The binder covers a stretch of β-strand on an acyl-CoA thioesterase from Nocardia, together with the face of a neighboring helix. The strand offers backbone groups for hydrogen bonding, and both elements present a mixture of nonpolar, polar and charged side chains.

Target sequence: MHTYEIQLRRTDIDAQQHLNNVVFAQFLDKARADLLDRHESSGAPWRVVVAGQRLSYRQPLLFRTAPVTVTSIVERIGTTSFTLAHQVRDHENLYLSATSTLVAVGACGEPGHDTTAPRPLTGSEREYLMTLAAPRA

The starting design, a 68-residue minibinder: QNYELEIRIRPAPGAPPITAEEFNRIITSEDFQRAVAEKQAELPKNPEVPFIYEADGWALFVIIRRLR

Co-folded model of the target and the binder:
């Protein structure tokens, strides 16, 4: 499981003292970028495009100084695509659950500027994603 | 009120695929958030509210669902 800590800022809250829903999406984007960056240490950029996203706003998150966590698991691995399942939470509460469907792009086996076409996941990428997979419940 | 936002992306014919950065920019934009808020007002009467949001050659197929 991937974890990413988020520090809330007062500029992130709305007039009702709740985290703006748009900020949840920004947290997911940052967590995804960090998740992919941990693999990119192999020197090849991992470019992805979005096929879809689902966000379920479970309860309001009030401003606080203690961080919240974005947890991420790999829910599905396809030939060119994978699905991340996210939660924004602390140890007691689930504030948001989400899924993101991402498609790898570029030339197969080449990190390239020459194409944005879907490509198969590499063996290294597939192995990395498998380390983040959880048993389906 | 608790709700779910589901988004699927369709590029216009000939348009490039949407990057994660472009997607995040669109869904966090004021225009998109205003469109969602307008449709969200329908949730008390309709448990599922679909609509299409167009930006920069992309069509986002959006469904807002009441959670309970």
């Amino acid at each position: 499981m991937h974890t990413y800590e988020i520090q809330l800022r007062r500029t992130d809250i709305d007039a009702q003292q709740h985290l703006n829903n748009v900020v949840f999406a920004q947290f997911l984007d940052k967590a995804r970028a960090d998740l992919l960056d941990r693999h990119e240490s192999s020197g090849a950029p991992w470019r992805v495009v979005v096929a879809g996203q689902r966000l379920s706003y479970r309860q309001p998150l009030l401003f606080r100084t203690a961080p919240v966590t974005v947890t991420s698991i790999v829910e599905r691995i396809g030939t060119t695509s994978f699905t991340l399942a996210h939660q924004v939470r602390d140890h007691e509460n689930l504030y948001l659950s989400a899924t993101s469907t991402l498609v790898a792009v570029g030339a197969c086996g080449e990190p390239g500027h020459d194409t944005t076409a879907p490509r198969p996941l590499t063996g290294s990428e597939r192995e990395y994603l498998m380390t983040l997979a959880a048993p389906r419940a | 009120q608790n709700y779910e936002l589901e988004i699927r992306i369709r590029p216009a014919p000939g348009a490039p695929p949407i990057t994660a950065e472009e997607f995040n920019r669109i869904i966090t934009s004021e225009d998109f958030q205003r469109a969602v808020a307008e449709k969200q007002a329908e949730l008390p009467k309709n448990p599922e509210v679909p609509f299409i949001y167009e930006a920069d050659g992309w069509a986002l197929f959006v469904i807002i669902r009441r959670l309970r």

All structures and binding changes described here are computational predictions, not experimental observations.

The binder's first strand pairs with the target between Ala51 and Tyr57. The loop that follows crosses target Val49 and Val50, and the binder's helices meet the target helix between Val22 and Arg32. Each mutant is made from the baseline, the best design so far, and is compared with it. At the outset, the baseline is the starting design.

With Tyr3→Ser, predicted binding suffers greatly. Tyr3, in the binder's first strand, rests against target Tyr57 and hydrogen-bonds to target Asn21. Serine keeps the backbone hydrogen bond to Tyr57 but makes neither of these other contacts. Elsewhere, binder Asn2 loses its hydrogen bond to the backbone of target Arg58, and binder Ile18 and Ala20 lose their packing against target Val50 and Arg32, respectively. A large side chain here seems to help seat the whole binder.

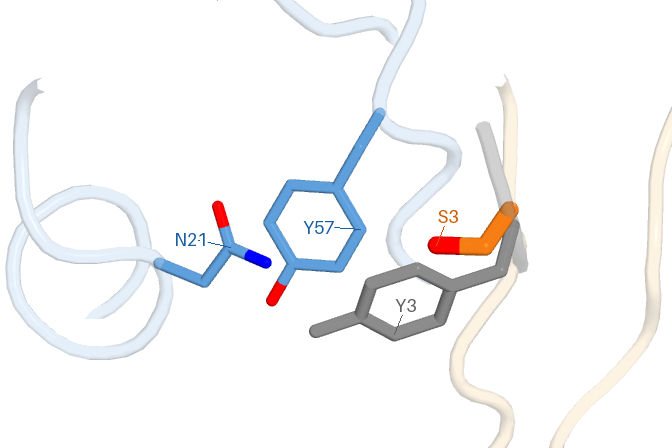
Tyr3→Ser, with the old side chain in gray, the new one in orange, and target Asn21 and Tyr57 in blue. Each close-up shows one of several predicted models, with close polar atoms joined by dashes; some don't hold up in repeat predictions, and the text doesn't count them.

Tyr3→Phe is predicted to leave complex formation essentially unaffected. Phenylalanine lacks the hydroxyl group and gives up the hydrogen bond to target Asn21, but it retains both the packing and the backbone pairing with target Tyr57. Set beside the serine mutant, this suggests that the aromatic ring matters more than the hydroxyl. The baseline keeps tyrosine.

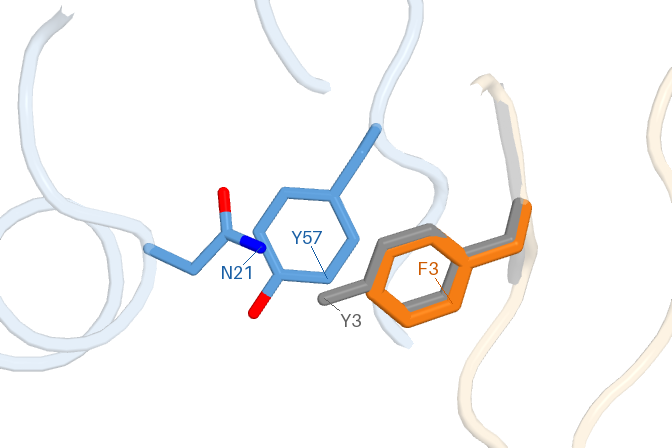
Tyr3→Phe beside target Asn21 and Tyr57.

The computed affinity of the Ile7→Asn mutant trails far behind that of the baseline. Ile7 lies in the binder's first strand and shares a backbone hydrogen bond with target Gln53. The mutant cannot be placed reliably on the target, so there are no new contacts to interpret. One possibility is that replacing a nonpolar, strand-favoring residue with a polar one unsettles the strand used for docking.

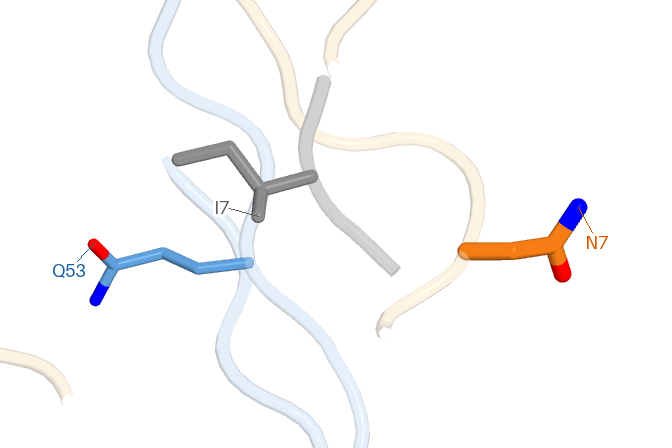
Ile7→Asn near target Gln53, with the mutant superimposed on the baseline's pose.

Engineered into the baseline, the Gln33→Lys mutation loosens modelled binding to the target. From the binder's second helix, either side chain lies against target Val22, so that contact does not explain the result. The losses appear elsewhere, as binder Ile18, Ala20 and Thr28 ease away from target Val50, Arg32 and Val22, respectively. The longer, positively charged lysine may alter how the helices settle onto the target.

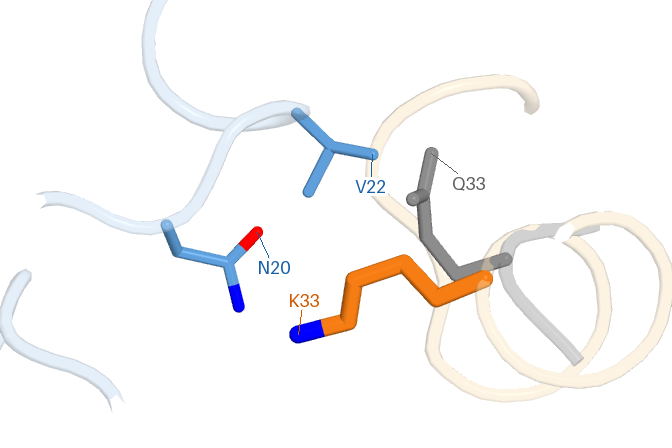
Gln33→Lys with target Asn20 and Val22.

Ile18→Leu leaves predicted binding about the same. This binder loop residue forms a backbone hydrogen bond with target Val50, and isoleucine also nestles against that valine. Leucine keeps the hydrogen bond and loses the packing, which suggests that the backbone interaction is the more important one. The mutation is not carried forward.

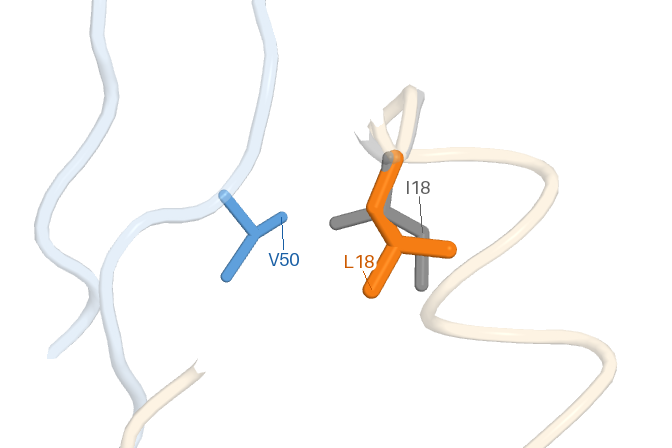
Ile18→Leu next to target Val50.

After Glu4→Ser, the binder is expected to hold the target more loosely than the baseline does. Glu4 projects from the first strand to lie along target Arg54 and Ser56, forming a salt bridge with the arginine and a hydrogen bond with the serine. The short, neutral replacement retains only the packing against Ser56. Glutamate's reach and negative charge both appear to suit this polar patch.

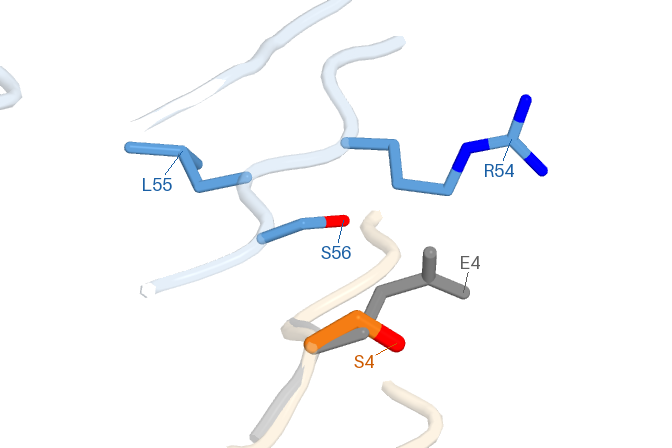
Glu4→Ser across from target Arg54, Leu55 and Ser56.

In the case of Leu67→Gln, computed binding suffers. Leu67, in the loop at the binder's C-terminus, leans on target Ser56, whereas glutamine only grazes target Ser56 and Arg58. A polar neighbor does not necessarily call for a polar partner. Glutamine is flexible and well hydrated, and it probably gains too little here to replace leucine's close fit.

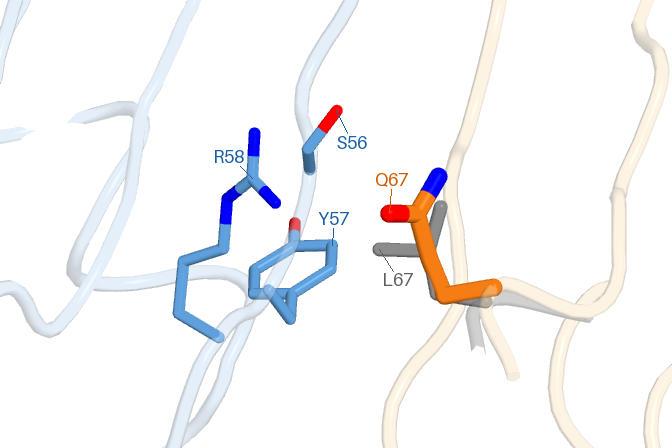
Leu67→Gln near target Ser56, Tyr57 and Arg58.

Leu5→Ile is predicted to make little difference to complex formation. Both residues maintain the backbone hydrogen bond between the binder's first strand and target Leu55, and isoleucine adds a contact with target Tyr57. The position seems to accept either aliphatic shape, and an added contact need not bring a net gain. Leucine stays in the baseline.

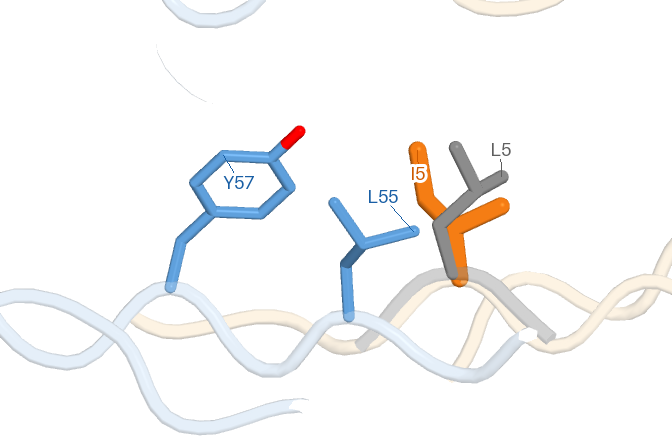
Leu5→Ile with target Leu55 and Tyr57.

The modelled affinity conferred by Ile9→Glu falls short of the baseline's. Ile9, farther along the binder's first strand, fits against target Val50 and Ala51 and pairs with the backbone of Ala51. Glutamate merely brushes these residues, and the backbone hydrogen bond disappears. Binder Ile18 and Ala20 also lose their packing against target Val50 and Arg32. The likely difficulty is that a carboxylate is costly to strip of water, and this nonpolar patch offers no charge in return.

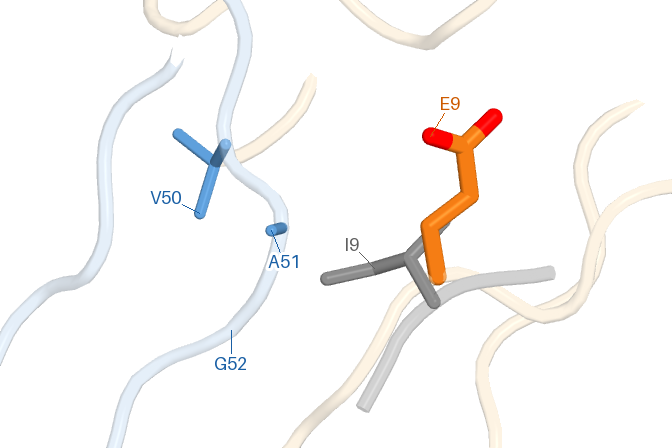
Ile9→Glu alongside target Val50, Ala51 and Gly52.

Introduced into the baseline, Pro17→Tyr roughly preserves predicted binding. Pro17, in the binder loop, sits against target Val49 and Thr116. Tyrosine keeps the Val49 contact and exchanges Thr116 for target Pro118, while binder Ile9 and Ala20 lose their packing against target Ala51 and Arg32. There is apparently room for a larger ring, but gains and losses may cancel, and proline is retained.

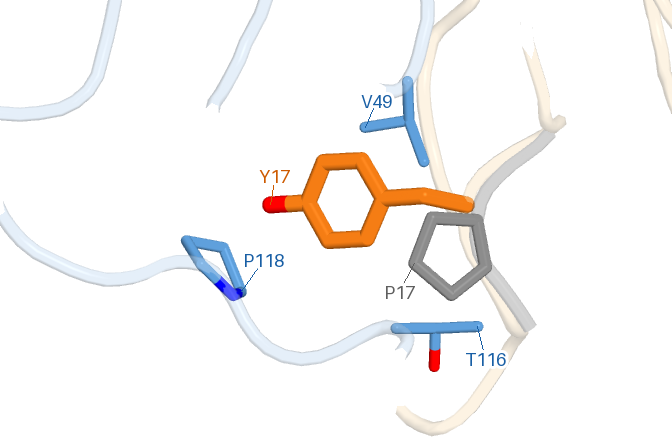
Pro17→Tyr among target Val49, Thr116 and Pro118.

Ile27→Val weakens computed binding to the target. Ile27 extends from the binder's first helix to meet Ala25 on the target helix. Valine, shorter by one carbon, makes only glancing contact with target Val22 and Ala25. Because alanine projects so little from its helix, the binder probably has to supply the length that closes the gap.

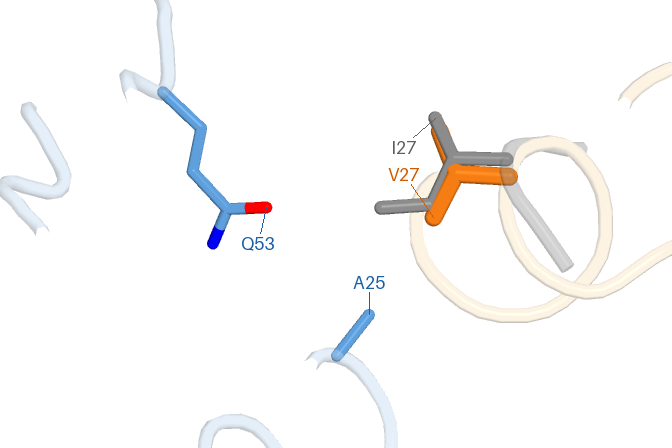
Ile27→Val with target Ala25 and Gln53.

After Ile7→Gln, the binder's predicted grip on the target is looser than the baseline's. Glutamine keeps the backbone hydrogen bond with target Gln53 and adds packing against it, but the binder shifts. In its first helix, Phe23 and Ile27 gain contacts with target Val49 and Val50, and Asn24 hydrogen-bonds to the backbone of target Val48. Meanwhile, binder Asn2 and Glu4 lose their hydrogen bonds to target Arg58 and Ser56, and binder Ile9 draws away from Val50. Since both amides fare poorly at position 7, isoleucine may serve to keep the binder's own structure in shape for strand pairing.

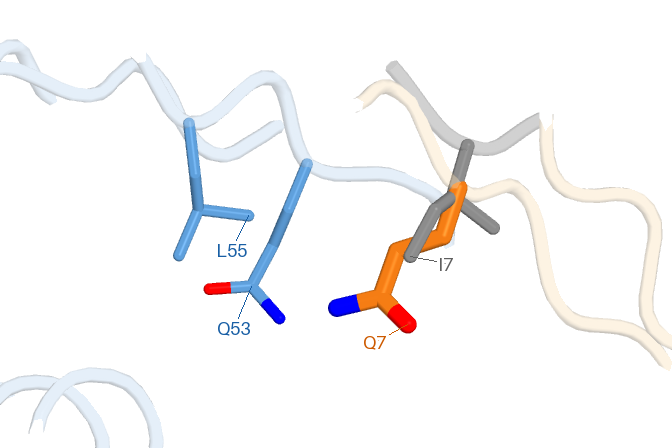
Ile7→Gln beside target Gln53 and Leu55.

With Asn24→Leu, predicted binding improves. Asn24, in the binder's first helix, contacts only Asp29 of the target. Leucine keeps that contact and spreads across target Ala25 and Gln26 as well, although binder Ala20 loses its packing against target Arg32. The gain plausibly comes from covering more of the target helix, where even the polar residues offer carbon atoms to a nonpolar partner. This mutant becomes the baseline.

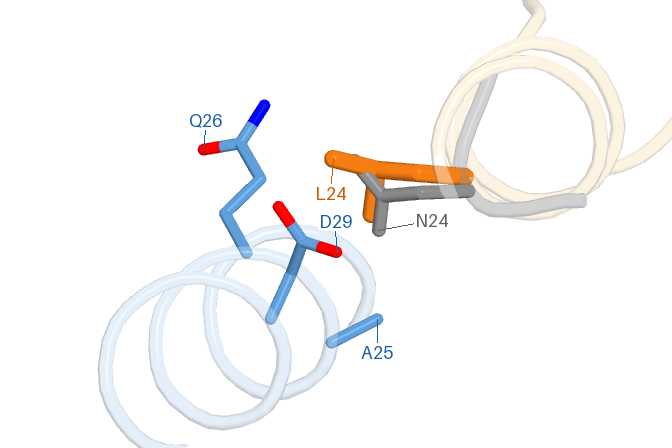
Asn24→Leu facing target Ala25, Gln26 and Asp29.

Ile18→Leu, now made alongside Leu24, is expected to leave complex formation largely unaffected. As before, the binder loop keeps its backbone hydrogen bond to target Val50 and loses the packing against it. The change in the helix does not appear to alter what this loop position tolerates, and Ile18 remains.

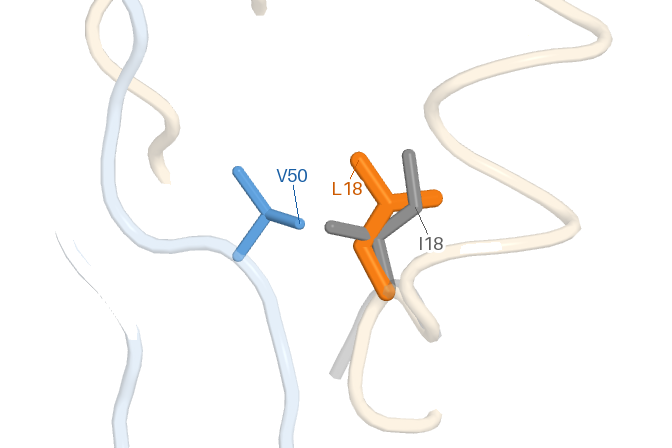
Ile18→Leu and target Val50.

The computed affinity conferred by Arg8→Lys about equals that of the baseline. Although position 8 belongs to the binder's pairing strand, both residues only skim target Ala51 and Gly52. The exchange conserves the positive charge and disturbs no close contact, which probably accounts for its neutrality. The baseline keeps arginine.

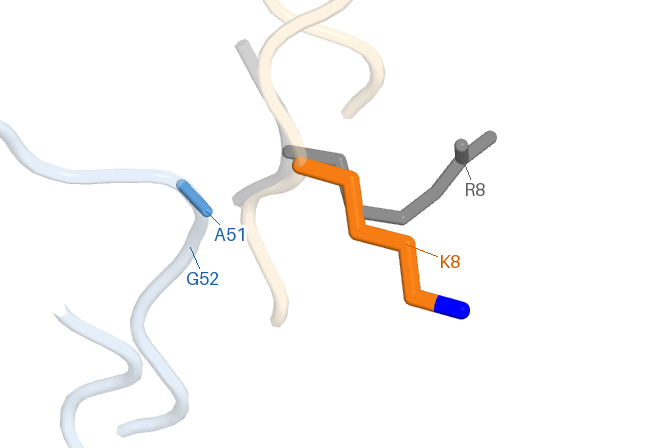
Arg8→Lys near target Ala51 and Gly52.

Engineered into the baseline, the Ala20→Pro mutation tightens predicted binding. Ala20, at the start of the binder's first helix, is only loosely in touch with target Asp29, Arg32, Val48 and Val50. The proline ring settles against Arg32, Val48 and Val50, apparently filling space between the target's helix and strand. Proline disrupts the middle of a helix but is often welcome in the first turn, where its missing amide hydrogen is not needed, and its rigidity may also help. This mutant, carrying Pro20 and Leu24, becomes the baseline.

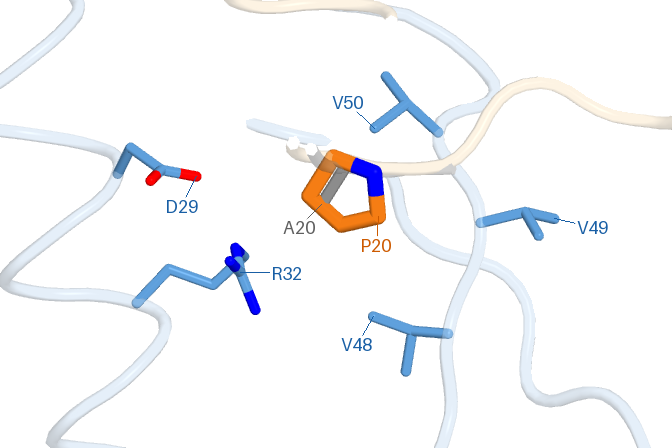
Ala20→Pro with target Asp29, Arg32, Val48, Val49 and Val50.

Tyr3→Phe, made in this new baseline, leaves modelled binding essentially unchanged. The hydrogen bond to target Asn21 is again lost, while the ring contact and backbone pairing with target Tyr57 persist. The hydroxyl thus seems dispensable in both backgrounds, but removing it brings no advantage, and Tyr3 is kept.

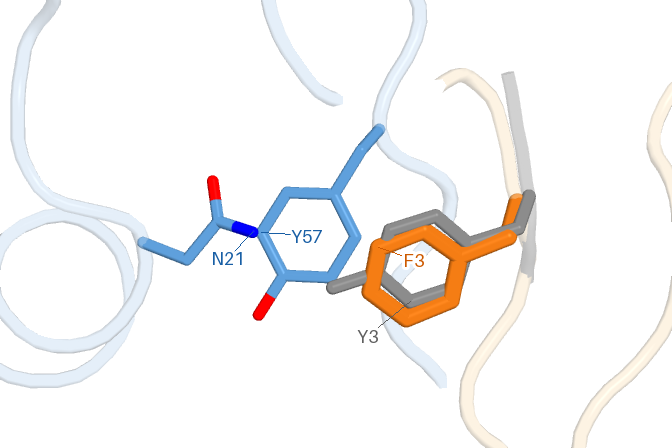
Tyr3→Phe with target Asn21 and Tyr57.

The best design overall is Ala20→Pro/Asn24→Leu, which is predicted to bind far better than the starting design and has a confidently modelled interface.

Final sequence: QNYELEIRIRPAPGAPPITPEEFLRIITSEDFQRAVAEKQAELPKNPEVPFIYEADGWALFVIIRRLR

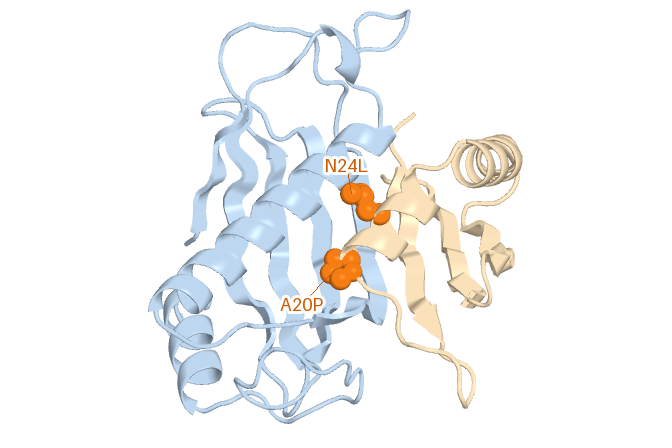
The final complex, with the target in pale blue, the binder in pale orange, and the side chains of Ala20→Pro/Asn24→Leu as orange spheres.

Against this target, the predictions favor a binder that pairs with the exposed strand and lays nonpolar side chains against the adjacent helix. Binder positions 3, 5, 7, 9 and 18 supply the backbone hydrogen bonds. Around them, the preferred side chains are an aromatic ring at position 3 for target Tyr57, glutamate at 4 for target Arg54 and Ser56, isoleucine at 7, isoleucine at 9 for target Val50 and Ala51, and leucine at 67 for target Ser56. On the helical side, the predictions favor proline at 20 against target Arg32, Val48 and Val50, leucine at 24 across target Ala25, Gln26 and Asp29, and the full length of isoleucine at 27. Binder Phe23 and Thr28 also lie in the interface, although their alternatives are untested.

Binder positions 5, 8 and 18 tolerate conservative exchanges, and position 17 accepts tyrosine. The predictions disfavor removing the ring at 3, trading the acid at 4 for a short neutral residue, shortening the side chain at 27, introducing lysine at 33, and placing polar or charged groups at 7, 9 or 67.